User: How can a minibinder grip a site that mixes exposed aromatic and aliphatic side chains with charges and open loop backbone? The target is a YqcC family protein from Succinimonas.

Target sequence: MSSFKELETILSEMENELKNLGLWDVPEPATEAFKSESPFYLDTMSFNEWLHYVLIRRLRDVIAASGKLPGKVRIFPYAYEYYNEDRSRYMGLLRSIHRLDSFFERTAAAS

Starting binder: NNEDFHFLFTEEIIKKAIEIGVESLEKFLANGQEEKAKELLERMRPFVFALFGPKNADYVKKAAKADKSEGFSALVKELIKLLKELLKQ

In silico complex, binder last:
Amino acid sequence: MSSFKELETILSEMENELKNLGLWDVPEPATEAFKSESPFYLDTMSFNEWLHYVLIRRLRDVIAASGKLPGKVRIFPYAYEYYNEDRSRYMGLLRSIHRLDSFFERTAAAS
Amino acid sequence: NNEDFHFLFTEEIIKKAIEIGVESLEKFLANGQEEKAKELLERMRPFVFALFGPKNADYVKKAAKADKSEGFSALVKELIKLLKELLKQ
Repeated sequence: MSSFKELETILSEMENELKNLGLWDVPEPATEAFKSESPFYLDTMSFNEWLHYVLIRRLRDVIAASGKLPGKVRIFPYAYEYYNEDRSRYMGLLRSIHRLDSFFERTAAAS
Repeated sequence: NNEDFHFLFTEEIIKKAIEIGVESLEKFLANGQEEKAKELLERMRPFVFALFGPKNADYVKKAAKADKSEGFSALVKELIKLLKELLKQ
């Protein structure tokens, strides 16, 4: 399976987990939310909005452009602590995020 | 390259997010803005967990839940000291 195919599979799993939680079909943040001087825009949008409209959208753009893949990231430990009061509800989403972190770690090691 | 992925949770970008948070905490404390400092601590906690682990994130959580009678300002000042030392690594 190509790396782009594996990445899209992981992103689709993540989208489905967000849909199961009722967190996918939400309005896109206003344009001003994307102009934050803070990294990740997480002072101007919720984490589920960031997952949908920043992470998944931009990674799908990378796939469509056959672009370079990123190196090691730590989205899973952030998400794990972000949802610390209700981890059982978010476990499916957390597993998909862990798969994404693991995928980038493997692809970074190969380069 | 990381310049194309500045939105991702790399160690470098998480470190910068924490550095910005520390600067804002200092300003909120200096201005007596306790509620803003508490809100910021809660937003910082998952970043601290992701870079510095659960023990340090628990310290952030404890500080965010303290009130004036529990020494909120002193706890946040000690937390700022700790985070600055960790960021030097």

Expert: It has to cover the greasy surface without stranding polar groups. All structures here, and every gain, loss or tie, are computed rather than measured. Each candidate is compared with the working design, the best so far. Mutated residues are the binder's, and the partners they touch are the target's.

User: Phe5 lies against Val62, Lys68, Leu69 and Pro70, Leu51 grazes Arg74, and Lys16 has no steady partner. Is binding preserved with arginine in place of Phe5, isoleucine in place of Lys16 and valine in place of Leu51?

Expert: No, predicted binding falls sharply. Arg5 moves to Pro39 and Phe40, Ile16 brushes Pro39, and Val51 loses contact. The rearranged N-terminal loop may be responsible, but no mutation is isolated.

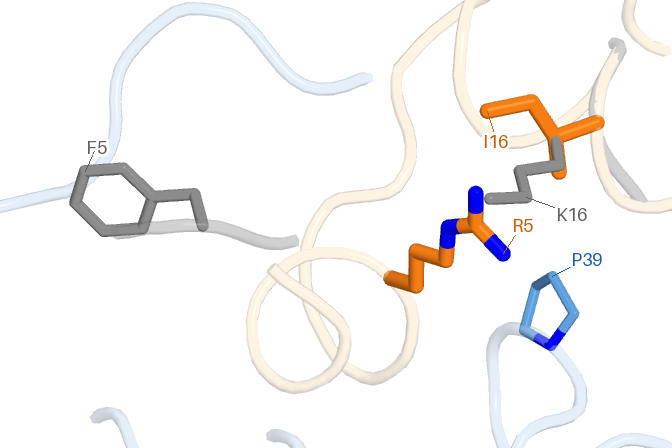
Arginine in place of Phe5 and isoleucine in place of Lys16 near target Pro39, with old side chains overlaid in gray, new ones orange and target residues blue. Throughout, dashed lines are the polar contacts of just the one model drawn; the discussion ignores those that don't recur across predictions.

User: Pro46, in the second helix, touches Tyr78, Glu81 and Tyr82. Predict the consequence of alanine in place of Pro46, with leucine in place of Phe5.

Expert: Weaker engagement is expected. The pose shifts, Leu5 only skims Pro39, and Ala46 misses Tyr82. Proline's ring may fit between the tyrosines better.

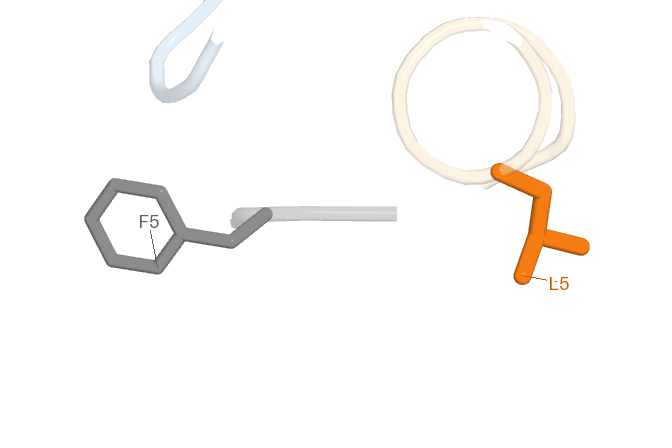
Leucine in place of Phe5, with the old binder overlaid and no target residue close enough to draw.

User: Leu8 contacts Pro70 and Val73, and Arg43 contacts Asp43. Before I order glutamate in place of Leu8 and asparagine in place of Arg43, do they hurt binding?

Expert: No, they are predicted to help, and this becomes the working design. In a shifted pose, Glu8 forms a salt bridge with Lys72, while Asn43 hydrogen-bonds to the backbone of Leu42 and Met45. Either polar pairing could contribute.

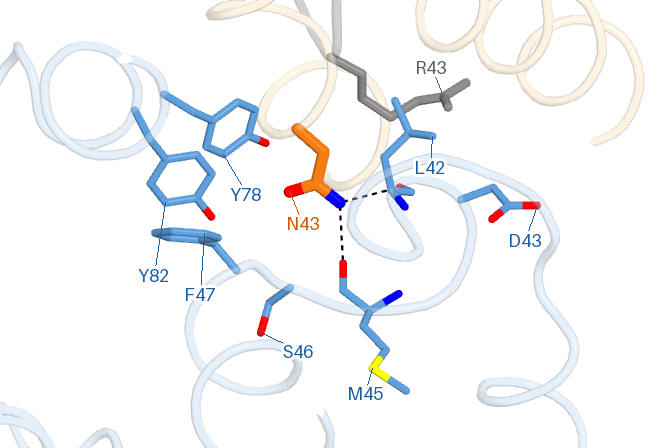
Asparagine in place of Arg43, with target Leu42, Asp43, Met45 and Tyr78.

User: Phe5 now rests on Arg58 and Pro70, and Lys16 grazes Glu37. Does binding survive lysine in place of Phe5 and arginine in place of Lys16?

Expert: Yes, it is essentially preserved in the prediction. Neither new residue finds a steady partner, but the binder's Phe7 picks up Arg58 and Pro70, perhaps compensating. The working design stays.

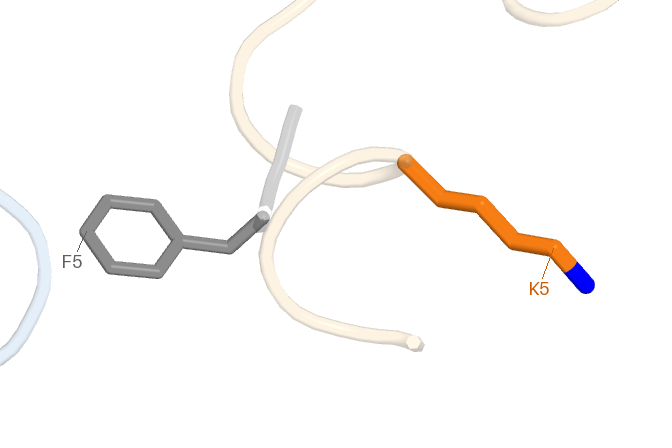
Lysine in place of Phe5, with the old binder overlaid and no target residue near enough to show.

User: Phe7 touches Phe40, Trp50, Leu55 and Val73, Glu8 pairs with Lys72, and Glu39 bonds to the Ser46 backbone. What follows from valine in place of Phe7, leucine in place of Glu8 and tyrosine in place of Glu39?

Expert: Binding is predicted to weaken. Val7 keeps Trp50 and Val73 but misses Phe40 and Leu55, Leu8 cannot form the salt bridge, and Tyr39 loses contact. Valine may be too short for this hydrophobic patch.

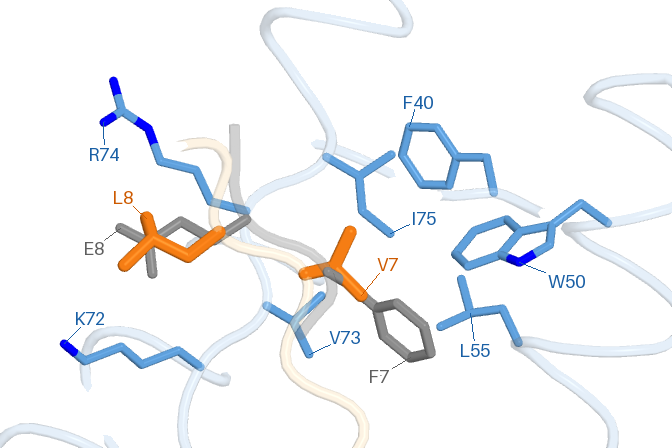
Valine in place of Phe7 and leucine in place of Glu8, with target Trp50, Leu55, Lys72 and Val73.

User: Ala17, in the first helix, touches Pro39. Is there a cost to glutamate in place of Ala17, plus leucine in place of Phe5?

Expert: No, the pair is predicted to be neutral and is not kept. Leu5 retains Arg58 and Pro70. Glu17 bonds to Ser38 and the Phe40 backbone, possibly offset by the binder's Ile13 leaving Pro39.

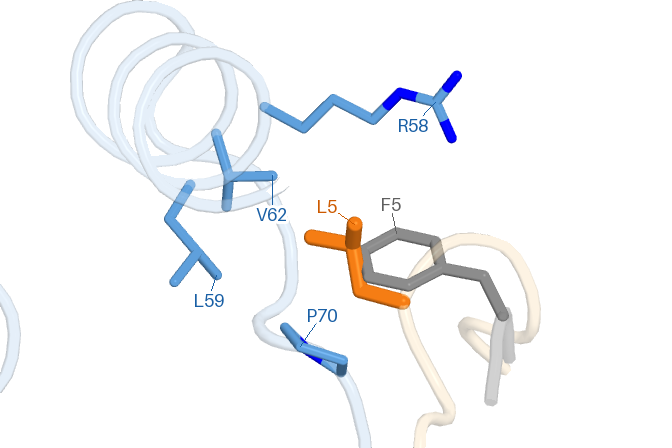
Leucine in place of Phe5, with target Arg58, Leu59, Val62 and Pro70.

User: Glu3 has no steady partner, Leu40 touches Leu42 and Asp43, and Phe47 sits against Phe40, Leu42 and Tyr78. Is binding preserved with leucine in place of Glu3, phenylalanine in place of Leu40 and tyrosine in place of Phe47?

Expert: No, the modelled loss is large. Leu3 grazes Pro70, position 40 keeps its partners, and Tyr47 loses the target's Phe40. A hydroxyl may suit this greasy spot poorly, though the other mutations could contribute.

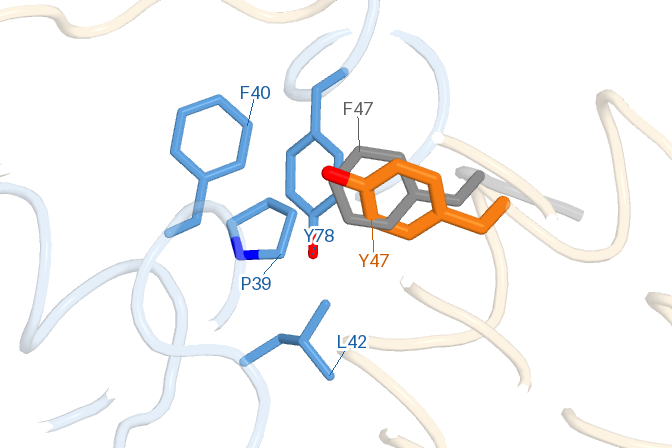
Tyrosine in place of Phe47, with target Pro39, Phe40, Leu42 and Tyr78.

User: Glu42 barely reaches Tyr82, and Lys61, in the third helix, pairs with Glu85. What do you expect from glycine in place of Ala17, lysine in place of Glu42 and glutamine in place of Lys61?

Expert: Stronger engagement is predicted, so all three enter the working design. Gly17 skims Pro39 and Leu42, Lys42 lies on Tyr82, and Gln61 hydrogen-bonds to Asn84 and Glu85. Removing a negative charge near this acidic stretch may help, but the credit cannot be divided.

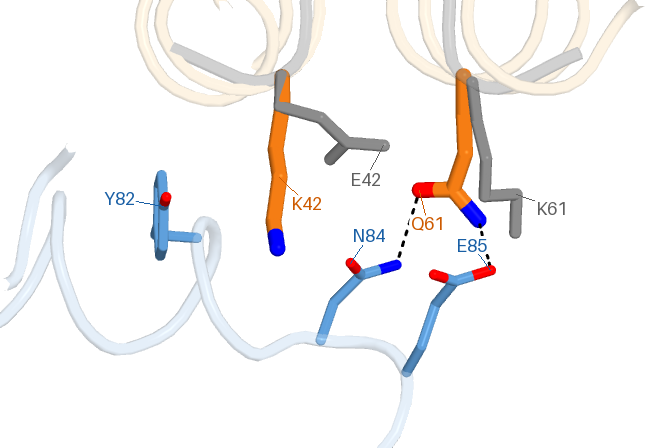
Glutamine in place of Lys61 and lysine in place of Glu42, with target Tyr82, Asn84 and Glu85.

User: Phe7 touches Trp50, Leu55 and Val73, Leu40 keeps its partners, and Phe47 now also reaches Pro39. Would histidine in place of Phe7, glutamate in place of Leu40 and tryptophan in place of Phe47 hurt?

Expert: Yes, predicted binding suffers badly. No reliable pose emerges, so there are no new contacts to read. Plausibly, adding polarity or bulk at three hydrophobic contacts is too disruptive.

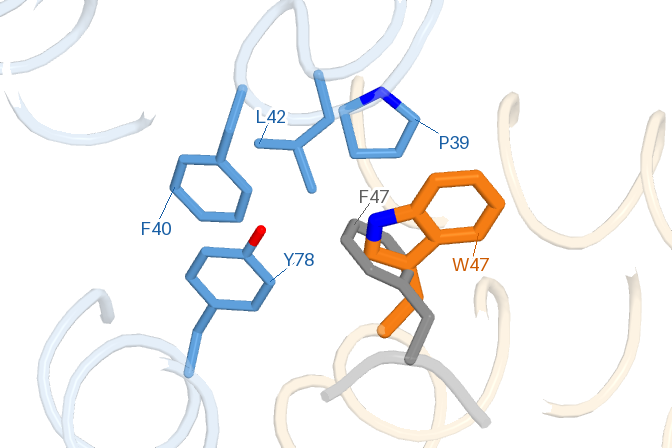
Tryptophan in place of Phe47, with target Pro39, Phe40, Leu42 and Tyr78.

User: Ile20 touches Ser38, and Asn43 bonds to the Leu42 and Met45 backbone. Does binding hold with threonine in place of Ile20 and glutamine in place of Asn43?

Expert: No, it is predicted to drop. Thr20 bonds to Ser38, while Gln43 touches more residues but loses the Leu42 bond. That bond may matter more than added contact.

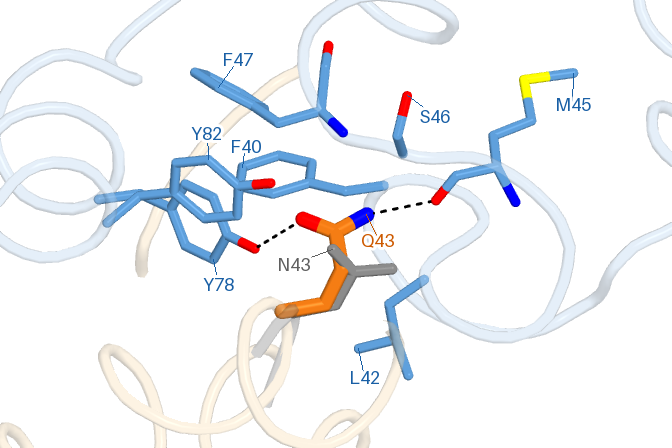
Glutamine in place of Asn43, with target Leu42, Met45, Tyr78 and Tyr82.

User: Phe5 covers Arg58, Leu59, Val62 and Pro70, while Glu8 and Arg45 pair with Lys72 and Glu81. Predict the effect of valine in place of Phe5, methionine in place of Glu8 and glutamine in place of Arg45.

Expert: No real change is expected, so none is kept. Val5 loses contact, Met8 lies along Lys72, Val73 and Arg74, and Gln45 hydrogen-bonds to Glu81. Both salt bridges seem replaceable.

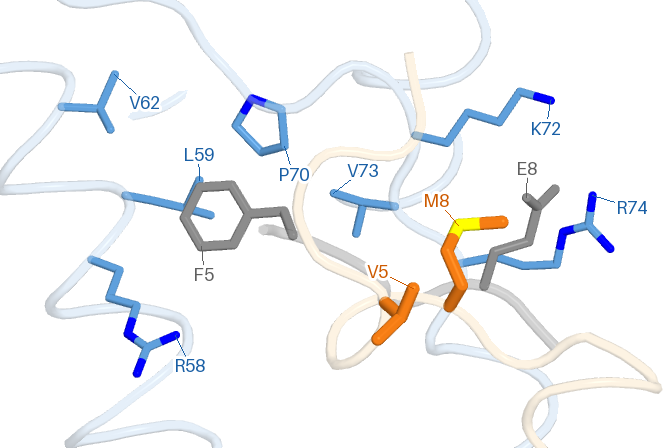
Methionine in place of Glu8 and valine in place of Phe5, with target Arg58, Pro70, Lys72 and Arg74.

User: Phe9 touches Phe40, Pro77 and Tyr78, and Ala50 has no steady partner. Before I order leucine in place of Phe9 and leucine in place of Ala50, does binding suffer?

Expert: No, it improves in the prediction, and both join the working design. Leu9 keeps Phe40 and Tyr78, while Leu50 takes over Pro77. Two leucines may share this surface better than one ring.

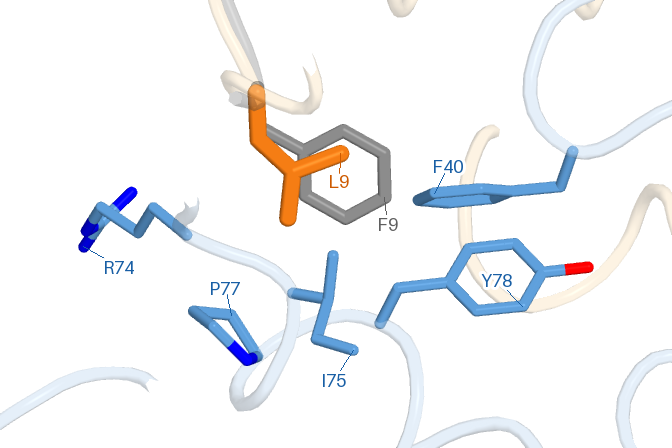
Leucine in place of Phe9, with target Phe40, Pro77 and Tyr78.

User: Ile20 still touches Ser38, and Arg45 contacts Glu81 and Asn84. Is binding preserved with lysine in place of Ile20 and leucine in place of Arg45?

Expert: Yes, predicted binding is about level, and the working design stands. Lys20 keeps Ser38, and Leu45 only brushes Glu81 and Asn84, again suggesting that salt bridge is optional.

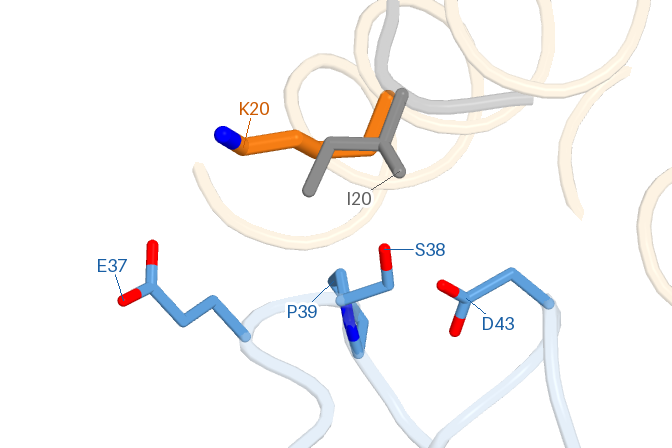
Lysine in place of Ile20, with target Glu37, Ser38, Pro39 and Asp43.

User: Lys16 grazes Glu37 and Pro39, Ala37 has no steady partner, and Asn43 holds its backbone bonds. What comes of arginine in place of Lys16, valine in place of Ala37 and arginine in place of Asn43?

Expert: Predicted engagement is about the same, so nothing carries forward. Arg16 pairs with Glu37, and Val37 stays unengaged. Arg43 now makes both of asparagine's bonds to Leu42 and Met45, so length alone seems no obstacle.

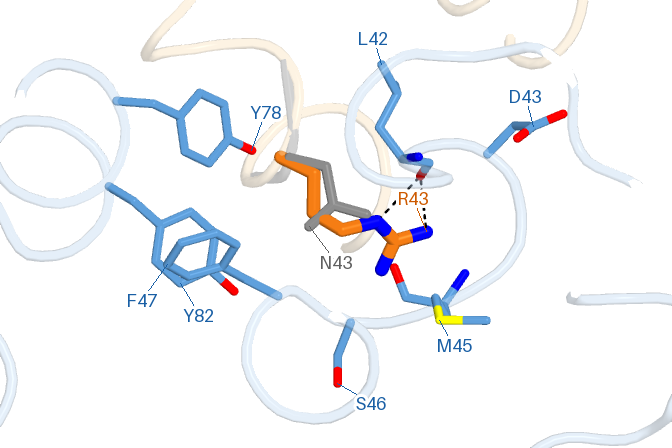
Arginine in place of Asn43, with target Leu42, Met45, Ser46 and Tyr82.

User: Leu50 rests on Pro77. Does isoleucine in place of Leu50, with tyrosine in place of the backbone-bonding Asn43, do harm?

Expert: Yes, the predicted harm is large. Ile50 keeps Pro77. Tyr43 gains aromatic neighbours and other backbone bonds but, like glutamine, loses the Leu42 bond. That loss or the rigid ring may be responsible, though isoleucine is not ruled out.

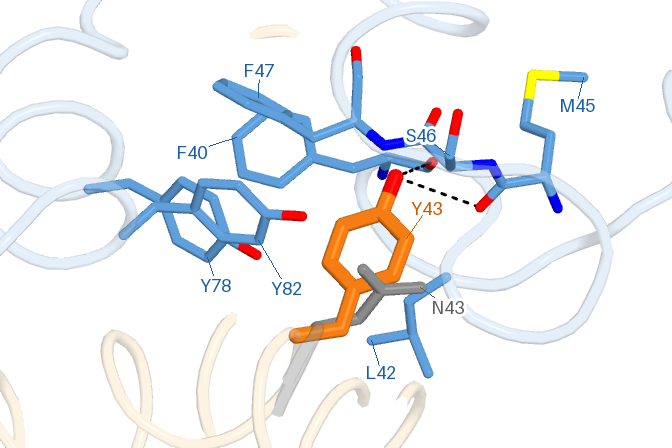
Tyrosine in place of Asn43, with target Phe40, Leu42, Met45 and Tyr78.

User: Phe47 spans Pro39, Phe40, Leu42 and Tyr78, and Phe49 touches Glu81. Is binding retained with leucine in place of Phe47 and tyrosine in place of Phe49?

Expert: Yes, essentially, by prediction, and the working design remains. Leu47 keeps only Leu42 and Tyr78, and Tyr49 keeps Glu81. Leucine also lacks the Phe40 contact, so that loss alone hardly explains the Tyr47 result.

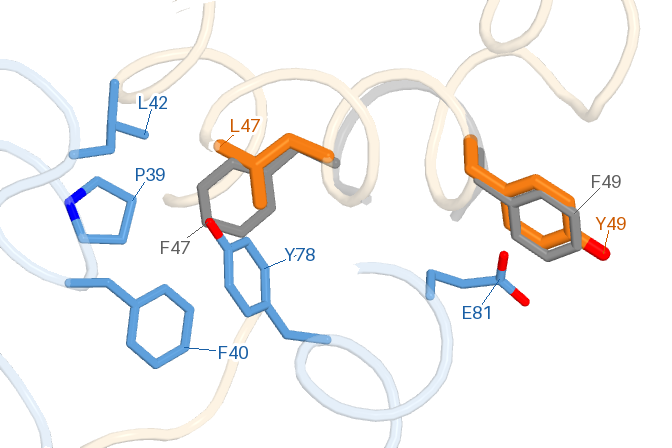
Leucine in place of Phe47 and tyrosine in place of Phe49, with target Leu42, Tyr78 and Glu81.

User: Gly17 skims Pro39 and Leu42, and Glu39 grazes Ser46 and Tyr82. Predict the consequence of serine in place of Gly17 and arginine in place of Glu39.

Expert: Little or no change is expected, so neither is adopted. Ser17 touches Pro39, while Arg39 reaches Thr44, Met45 and the Asp43 backbone. These contacts may be too peripheral to matter.

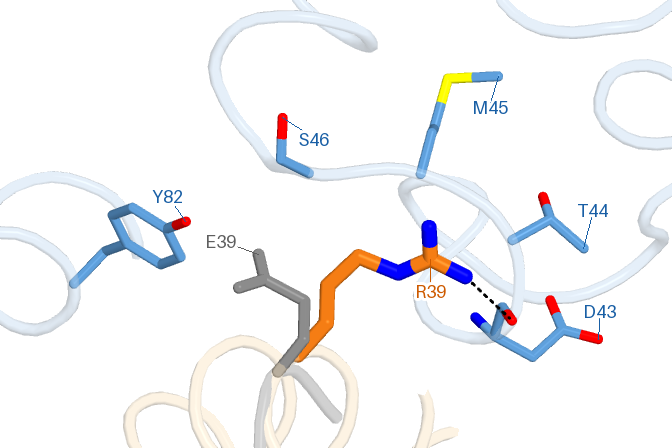
Arginine in place of Glu39, with target Asp43, Thr44 and Met45.

User: Which design comes out best, and what does this target want?

Expert: The best carries Glu8, Leu9, Gly17, Lys42, Asn43, Leu50 and Gln61, and is predicted to bind far better than the starting binder.

Final sequence: NNEDFHFELTEEIIKKGIEIGVESLEKFLANGQEEKAKELLKNMRPFVFLLFGPKNADYVQKAAKADKSEGFSALVKELIKLLKELLKQ

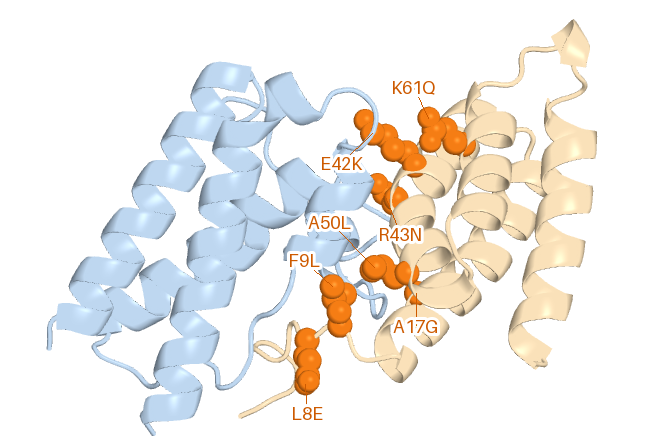
The final complex, with the target pale blue, the binder pale orange and side chains that differ from the start as orange spheres.

The predictions favor a hydrophobic centre: the binder's Phe7 on target Trp50, Leu55 and Val73, leucines at 9 and 50 covering target Phe40, Tyr78 and Pro77, and Pro46 against target Tyr78 and Tyr82. Binder position 47 takes phenylalanine or leucine. Position 43 suits asparagine or arginine bonded to the target's Leu42 and Met45 backbone. Lys42 and Gln61 fit the binder's rim, while its positions 5, 8, 17 and 45 tolerate variety.

The predictions disfavor smaller or polar residues at binder position 7, glutamine or tyrosine at 43, alanine at 46, and tyrosine or tryptophan at 47, the last two always accompanied by a replacement of Leu40. Every mutation comes with others, so these preferences remain inferences.